# Mutational analysis of an antibody Fv designed against ribonuclease VapC

The target is ribonuclease VapC from Chloroflexota, possibly a single domain of it: MNEVILDTDILSEVLKGKDKAVYEQATAYQTAVGHLTTTTITLMEIVFGLQRRQQQEALTAVLRFVKQGKLIALPFDNRCAILAGELYAKLEGTGQRIGQANTMIAATAVVYQLPLITGNQRHYQRIAGQGYNLTMSNWRES

The starting binder is an antibody Fv: VH: EVQLQESGPGLVKPSQSLSLTCTVTGYSIASGAVWNWLRQLPGNKLEWMGYILSDGGTNYNPSLKRRISITRDTSKNQFFLQLNSVTTEDTATYYCARGKQRGRRTLDYWGQGTSVTVSS VL: DIQMTQTTSSLSASLGDRVTISCRASQDVSFLVNWYQQKPDGTVKLLIYYAEELQSGVPSRFSGSGSGTDYSLTISNLDQDDIATYFCQQTLFSPTTFGGGTKLEIK

This is the structural model for those sequences.
């Protein structure tokens, strides 16, 4: 099984463990790959959600997974930032904005050439439909 | 050291199928890298044909999608190209290549290439 | 499909020279450009990825540069082993596509 990037909604569901389809896919993936992969943008969004809800035990567990290499957050480096700026301008110019965070996540997936696992396929299709090398799927679907 | 080697017939008749094998040594094809087929047509025209993932998933060049199949045998550490309904325009040197885990179309190891002529 | 154009199909240089090979994309490819060396016997090596990153084991006399649609490979201190055809590749758009190659000869 090859590495994939988990978008915020999918990683949040993995951490909650309430969606059976997502849980089964994440378990199979972790057994095969040995870790979960996401973006630093998604990590920021997860930490924000946990912190504002004062869920300190869950926050500590997430930070431990990162420190142990069980959750890897791909950095939003210069390559990602440059592509994200170009994508954001192109999407704005065509009336197809998907939000700044989603644009940054998509740029990361394209630069690292990894599939994006997301429930927001409609938004990211606006990028893939223009020919960019962005592949998506959703672990919520059977 | 990772090594890839192509093998198969050098001559194929029009309308038949072209079948090639890539044998990989020094790295398991099940270990998360990406396994590509390419060809070099006359005039130095390199064309990406497709890849197979370590889990068996495939991705093909749209120009070949109806004729191409890429498969693997992890027990032999081999992956395969089949191109159906060939014509003389499929005469090329065929390469297999490894794509990086994070850079599936960035090809860090290549086979030596095998020449295939499509002629009656 | 994205066209990658190497307008110089062949060039000649002397040992020790510095040569620059150009590649132009039909649209902005955001540094997602690789460079490959194909030796006369047909063997191929990755030299540069992401426009300027040197692949492990490649001599530092190879370097890449560029932005937008225009990219270059520079070979300093030209050596006999550098006789080859050089190809650029873009990976931003699907399918990935290659330039037509630039053959380097030593005179």

Residues are numbered sequentially along each chain, not by an antibody convention. Binder residues are marked heavy-chain or light-chain, and all others belong to the target.

The site runs from the target's N-terminus (M1 to E3), across the segment from V110 to P115, to a helical face bearing R79, I82, L83 and E86 and a loop containing G131 to N133. Initially, heavy-chain CDR-H1 and CDR-H2 meet the N-terminus, CDR-H3 lies along Q113 to P115, and the light chain covers the helix and loop.

All structures and binding outcomes here are computed predictions, not laboratory measurements. Each mutant is compared with the parent sequence, the best design up to that point.

## The N-terminus and the helical face

Think of heavy-chain G32D as a neutral mutation for predicted binding. The CDR-H1 glycine hydrogen-bonds to N2 through its backbone, and aspartate keeps this bond without adding another. A main-chain contact can survive a change of side chain, which may explain the tolerance. The parent sequence is unchanged.

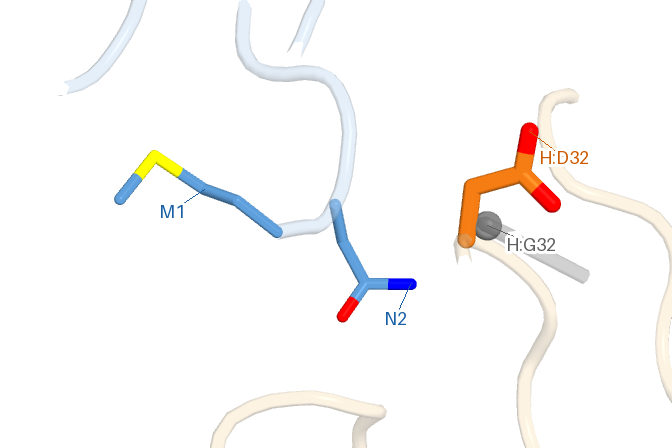
Heavy-chain G32D beside target M1 and N2, with the old side chain in gray, the new one in orange and target residues in blue. Each close-up shows one of several predicted models, with close polar atoms joined by dashes; the description keeps to bonds found in a majority of the models.

If heavy-chain D55Y is applied, binding is predicted to go down. The CDR-H2 aspartate only grazes M1 and N2, whereas tyrosine packs against both. The added contact does not explain the decline, and the mutation is dropped.

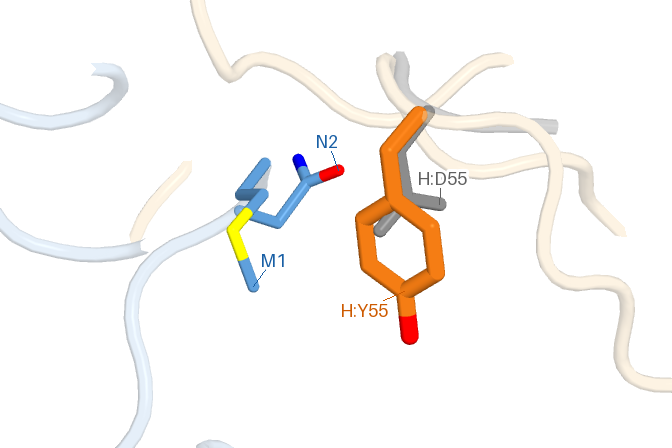
Heavy-chain D55Y beside target M1 and N2.

Introduced into this binder, light-chain Y50D is a neutral change for modelled binding. In CDR-L2, tyrosine packing against R79 gives way to a salt bridge with it. Heavy-chain G103 also gains a backbone hydrogen bond with Y112, and heavy-chain T106 a bond to Q113. Arginine can accept either a ring or a carboxylate as a partner, so the exchange may be an even one. The tyrosine stays.

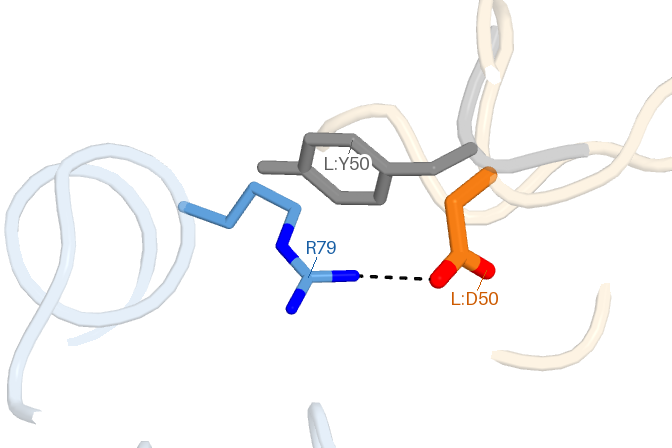
Light-chain Y50D beside target R79.

## The CDR3 loops and their surroundings

In the light-chain S30G/L92Y/S94L variant, predicted recognition of the target is far poorer. In the parent sequence, light-chain S30 hydrogen-bonds to E86, light-chain L92 packs against L83 and Y132 and pairs with the N133 backbone, and light-chain S94 pairs with the G131 backbone. The mutant cannot be placed reliably on the target, so its contacts are unknown. Losing a hydroxyl or crowding CDR-L3 could each contribute, and the set is discarded.

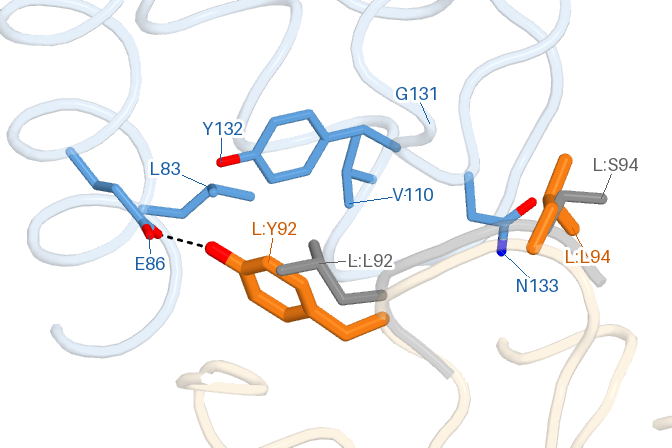
Light-chain L92Y and S94L with target L83, E86, V110 and G131 to N133.

It would seem that heavy-chain L53A with light-chain T91H leaves predicted affinity higher. The alanine gives up most of the leucine's packing on N2. In CDR-L3, where threonine scarcely reached Q113 and N133, histidine packs against and hydrogen-bonds to Q113, while its backbone bonds to N133. Further hydrogen bonds join heavy-chain S54 to the N2 backbone, heavy-chain T106 to Q113, and light-chain Y50 to the V111 backbone. A larger polar ring plausibly suits the glutamine, although neither mutation is tested alone. Both enter the parent sequence.

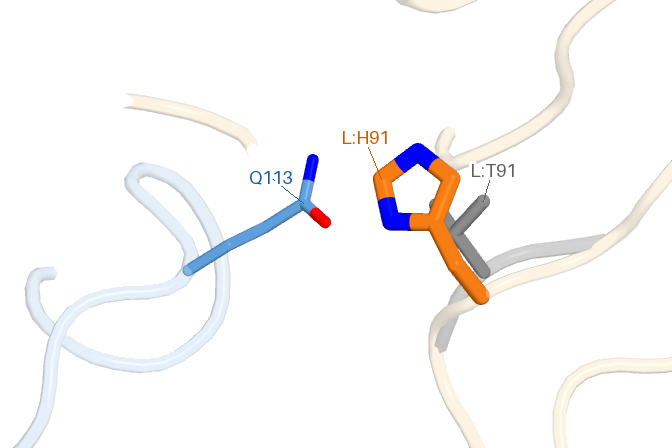
Light-chain T91H beside target Q113.

Versus the parent sequence, heavy-chain G103Y is predicted to bind worse. Tyrosine packs against Y112 and Q113, which the CDR-H3 glycine only brushes. However, light-chain Y50 loses its bond to V111, and light-chain E53 loses a salt bridge with R79. The ring may gain its contacts by displacing neighbouring CDR-L2, and glycine is retained.

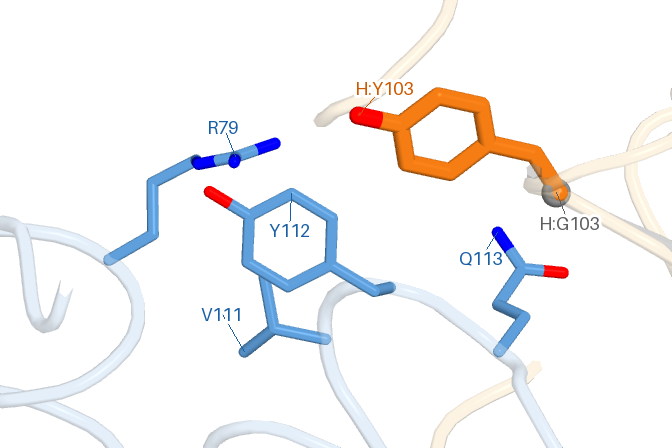
Heavy-chain G103Y with target R79 and V111 to Q113.

Think of heavy-chain D55L with light-chain Y50F/S94T as a large downgrade to predicted binding. The leucine packs against M1. Phenylalanine still rests on R79 and V111, but lacks the hydroxyl that bonded to the V111 backbone. Threonine keeps the backbone bond with G131, while its packing shifts from N133 to G131. These modest changes do not clearly account for so large a loss, and none is kept.

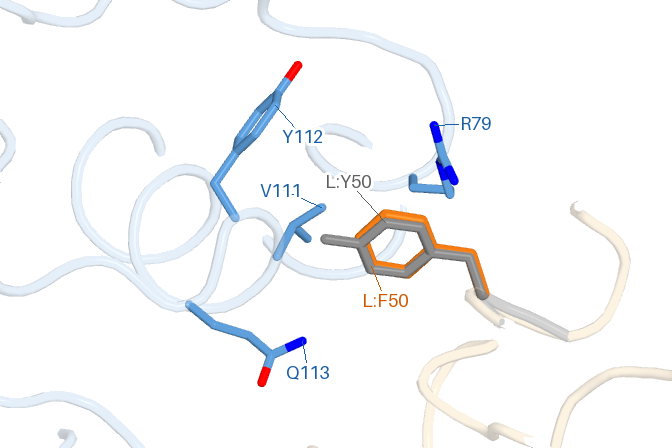
Light-chain Y50F with target R79 and V111 to Q113.

If light-chain Y50Q/S94L is applied, binding is expected to go down. Glutamine packs against and hydrogen-bonds to R79, but gives up the tyrosine's contacts with V111. Leucine preserves the serine's backbone bond with G131 and its packing on N133. The loss at V111 is the visible cost, though a penalty from the leucine cannot be excluded. The parent sequence stands.

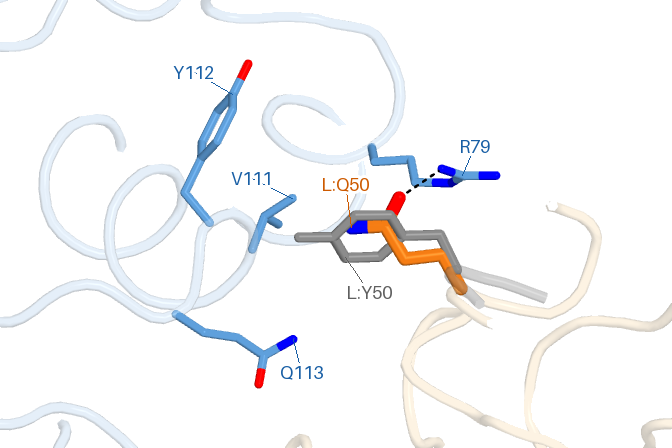
Light-chain Y50Q with target R79 and V111 to Q113.

Introduced together, heavy-chain R102L and light-chain F93K are a severe setback for modelled binding. The CDR-H3 arginine forms a salt bridge with E3 and packs against E3 and L114, while the CDR-L3 phenylalanine covers G131 and Y132. No dependable arrangement emerges for the mutant. Leucine cannot pair with an acid, and lysine puts a charge in place of an aromatic surface, so either could be responsible. Both are rejected.

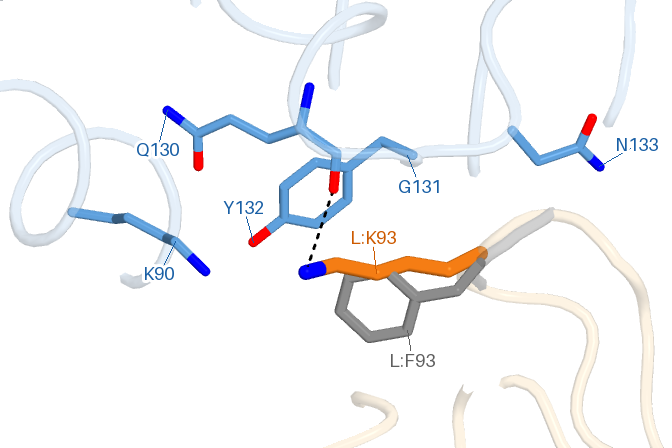
Light-chain F93K with target K90 and Q130 to N133.

In the variant combining heavy-chain G32N with light-chain S30R/L92F, predicted recognition is much poorer. The original residues bond to N2, bond to E86 and pack against L83 and Y132, respectively. Arginine might seem a natural partner for E86, but the complex is too uncertain to show whether they meet. All three replacements are larger, so crowding is possible, and the set is dropped.

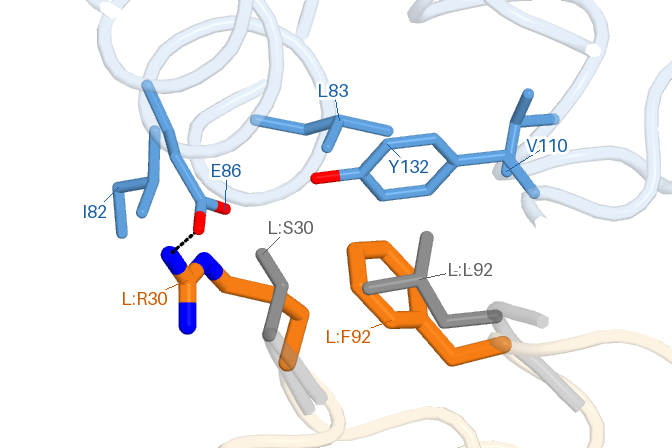
Light-chain L92F and S30R with target I82, L83, E86, V110 and Y132.

## The heavy-chain loops against N2 and Q113

It would seem that heavy-chain S54T/D55I/R105H leaves predicted affinity where it was. Threonine keeps the serine's other bonds to N2, but trades those to the M1 and N2 backbone for packing on M1, which isoleucine also contacts. Histidine retains the arginine's hydrogen bonds to Q113 and N133 without its packing on N133. Heavy-chain R104 gains a bond to the Q113 backbone, while light-chain H91 loses its bond to Q113. Gains and losses may cancel, and the parent sequence is retained.

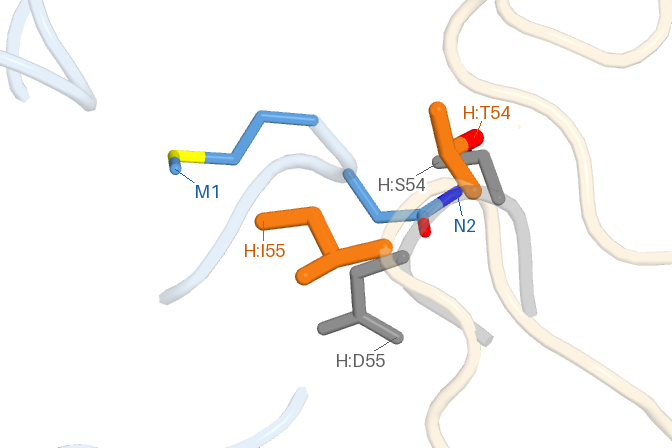
Heavy-chain S54T and D55I beside target M1 and N2.

Versus the parent sequence, heavy-chain S54T alone is predicted to bind about equally well. Threonine again exchanges bonds to the target's backbone for packing on M1, while remaining bonded to N2. This suggests that the serine's full hydrogen-bond network is dispensable, and that the other two mutations in the preceding mutant have little net effect together. The threonine is not adopted.

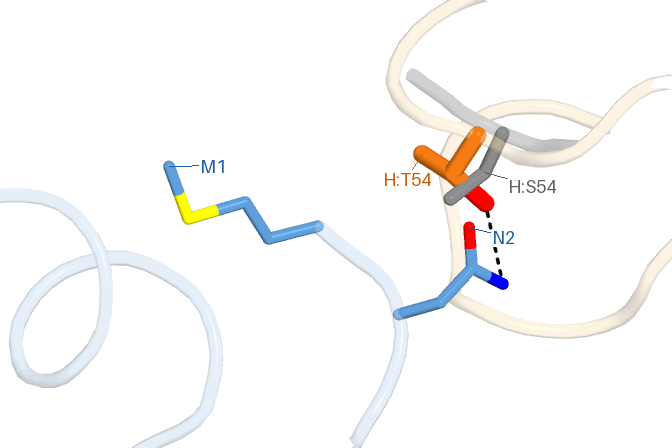
Heavy-chain S54T beside target M1 and N2.

Think of heavy-chain R105W as an upgrade to predicted binding. Tryptophan keeps the backbone bond to Q113 and packs against both Q113 and N133, and heavy-chain R104 now packs on Q113 too. The arginine's hydrogen bond to N133 is lost, as is that from light-chain H91 to Q113. A broad ring may cover these flat amide side chains better than a flexible arginine or the smaller histidine. The mutation joins the parent sequence.

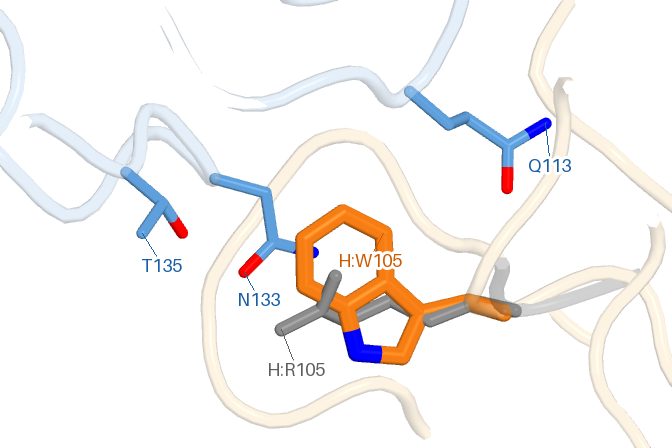
Heavy-chain R105W with target Q113, N133 and T135.

If heavy-chain A33G/S54G/T106N is applied, binding is predicted to go up. Both glycines keep backbone bonds to N2, although the serine's side-chain bonds disappear, and asparagine takes over the threonine's bond to Q113. Heavy-chain G32 loses its bond to N2, and light-chain Y50 its bond to V111, so the latter is apparently not essential. The contacts do not explain the gain, though smaller residues may let the N-terminus settle more easily. All three mutations are carried forward.

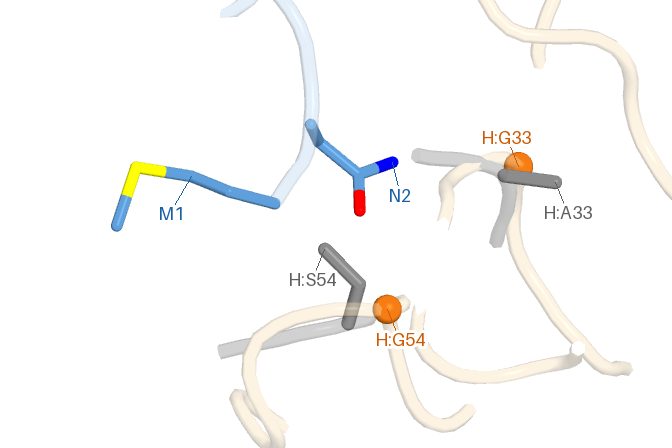
Heavy-chain S54G and A33G beside target M1 and N2.

## CDR-H1 and the hydrophobic contacts of CDR-L3

Introduced together, heavy-chain G32A and light-chain F93S are a major setback for computed binding. Alanine, like glycine, makes only glancing contact with M1 and N2. Serine bonds to the G131 backbone but forfeits the phenylalanine's packing on G131 and Y132. Light-chain L92 also loses its packing on L83, and heavy-chain G54 its bond to N2. New bonds from heavy-chain Q101 to E3 and light-chain S94 to N133 do not compensate. Lost hydrophobic contact is a plausible cause, though the alanine may contribute, and the pair is discarded.

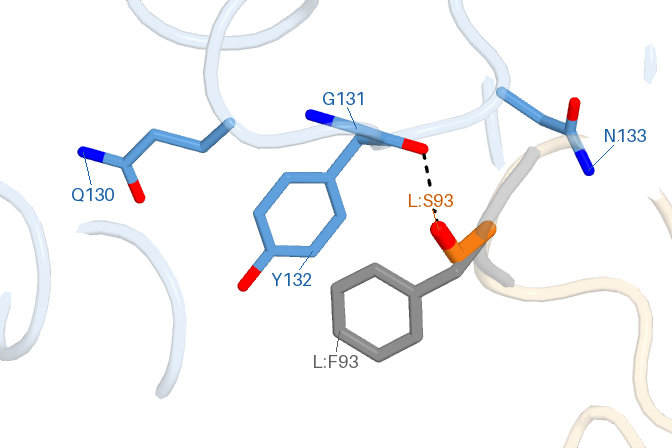
Light-chain F93S with target Q130 to N133.

In the variant combining heavy-chain G32K with light-chain L32I/L92R, predicted recognition is far poorer. Lysine makes little contact, and isoleucine packs on L83 where the CDR-L1 leucine had skimmed V110. Arginine retains the packing on L83 and Y132 and the backbone bond with N133, adding a salt bridge with E86 and a hydrogen bond to Y132. Heavy-chain R104 gains a bond to Q113, while light-chain F93 loses one to N133. Despite the added contacts, the parent sequence remains ahead.

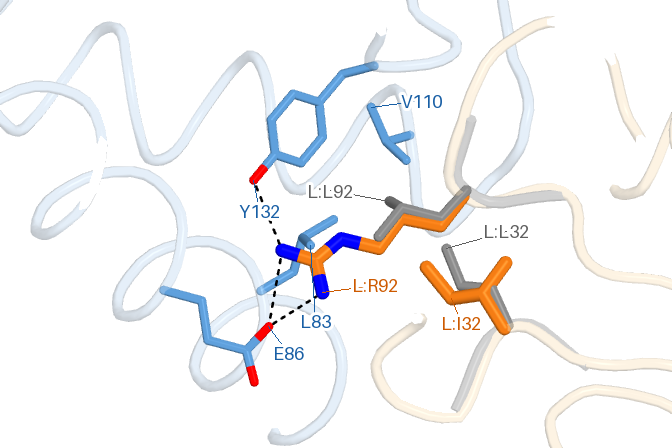
Light-chain L92R and L32I with target L83, E86, V110 and Y132.

It would seem that heavy-chain A30G/S31R with light-chain L92R leaves predicted affinity much lower. In CDR-H1, glycine keeps the backbone bond with M1, and arginine adds one where serine hardly reached. Light-chain R92 again pairs with E86 and packs on L83 and Y132. As the mutation shared with the preceding mutant, it is the natural suspect, perhaps because burying a charge beside L83 costs more than the salt bridge returns. It is never tested alone, however, and the set is rejected.

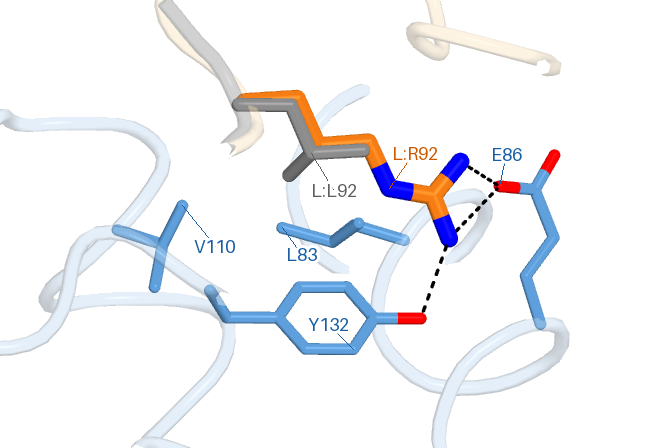
Light-chain L92R with target L83, E86, V110 and Y132.

## What the target asks of a binder

The best design carries heavy-chain A33G/L53A/S54G/R105W/T106N and light-chain T91H, and is predicted, with a confidently modelled interface, to bind far better than the starting Fv: VH: EVQLQESGPGLVKPSQSLSLTCTVTGYSIASGGVWNWLRQLPGNKLEWMGYIAGDGGTNYNPSLKRRISITRDTSKNQFFLQLNSVTTEDTATYYCARGKQRGRWNLDYWGQGTSVTVSS VL: DIQMTQTTSSLSASLGDRVTISCRASQDVSFLVNWYQQKPDGTVKLLIYYAEELQSGVPSRFSGSGSGTDYSLTISNLDQDDIATYFCQQHLFSPTTFGGGTKLEIK

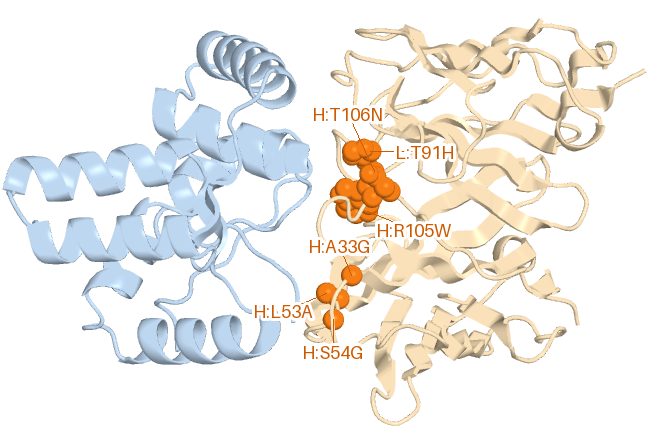
The final complex, with the target in pale blue, the binder in pale orange and side chains that differ from the start as orange spheres.

The predictions favor an interface centred on Q113 and N133. Tryptophan at heavy-chain position 105 is the only individually demonstrated gain, supported by histidine at light-chain 91 and a small polar partner for Q113 at heavy-chain 106. Heavy-chain R102 supplies a positive charge for E3, heavy-chain R104 packs on Q113 and P115, and glycine suits heavy-chain 103. Around M1 and N2, the models favor backbone hydrogen bonds and small residues at heavy-chain 33, 53 and 54.

On the light-chain side, they favor leucine at 92 and phenylalanine at 93 over L83, G131 and Y132, with serine at 30 facing E86 and serine at 94 beside G131. Every mutant altering these positions fares worse, although each carries other mutations as well. Light-chain Y50 remains against R79, where aspartate is tolerated in the starting design.

The predictions argue against tyrosine at heavy-chain 55 or 103 and, less directly, against aromatic or charged replacements for light-chain L92 and polar replacements for light-chain F93. On this surface, an added salt bridge or hydrogen bond does not by itself imply stronger predicted binding.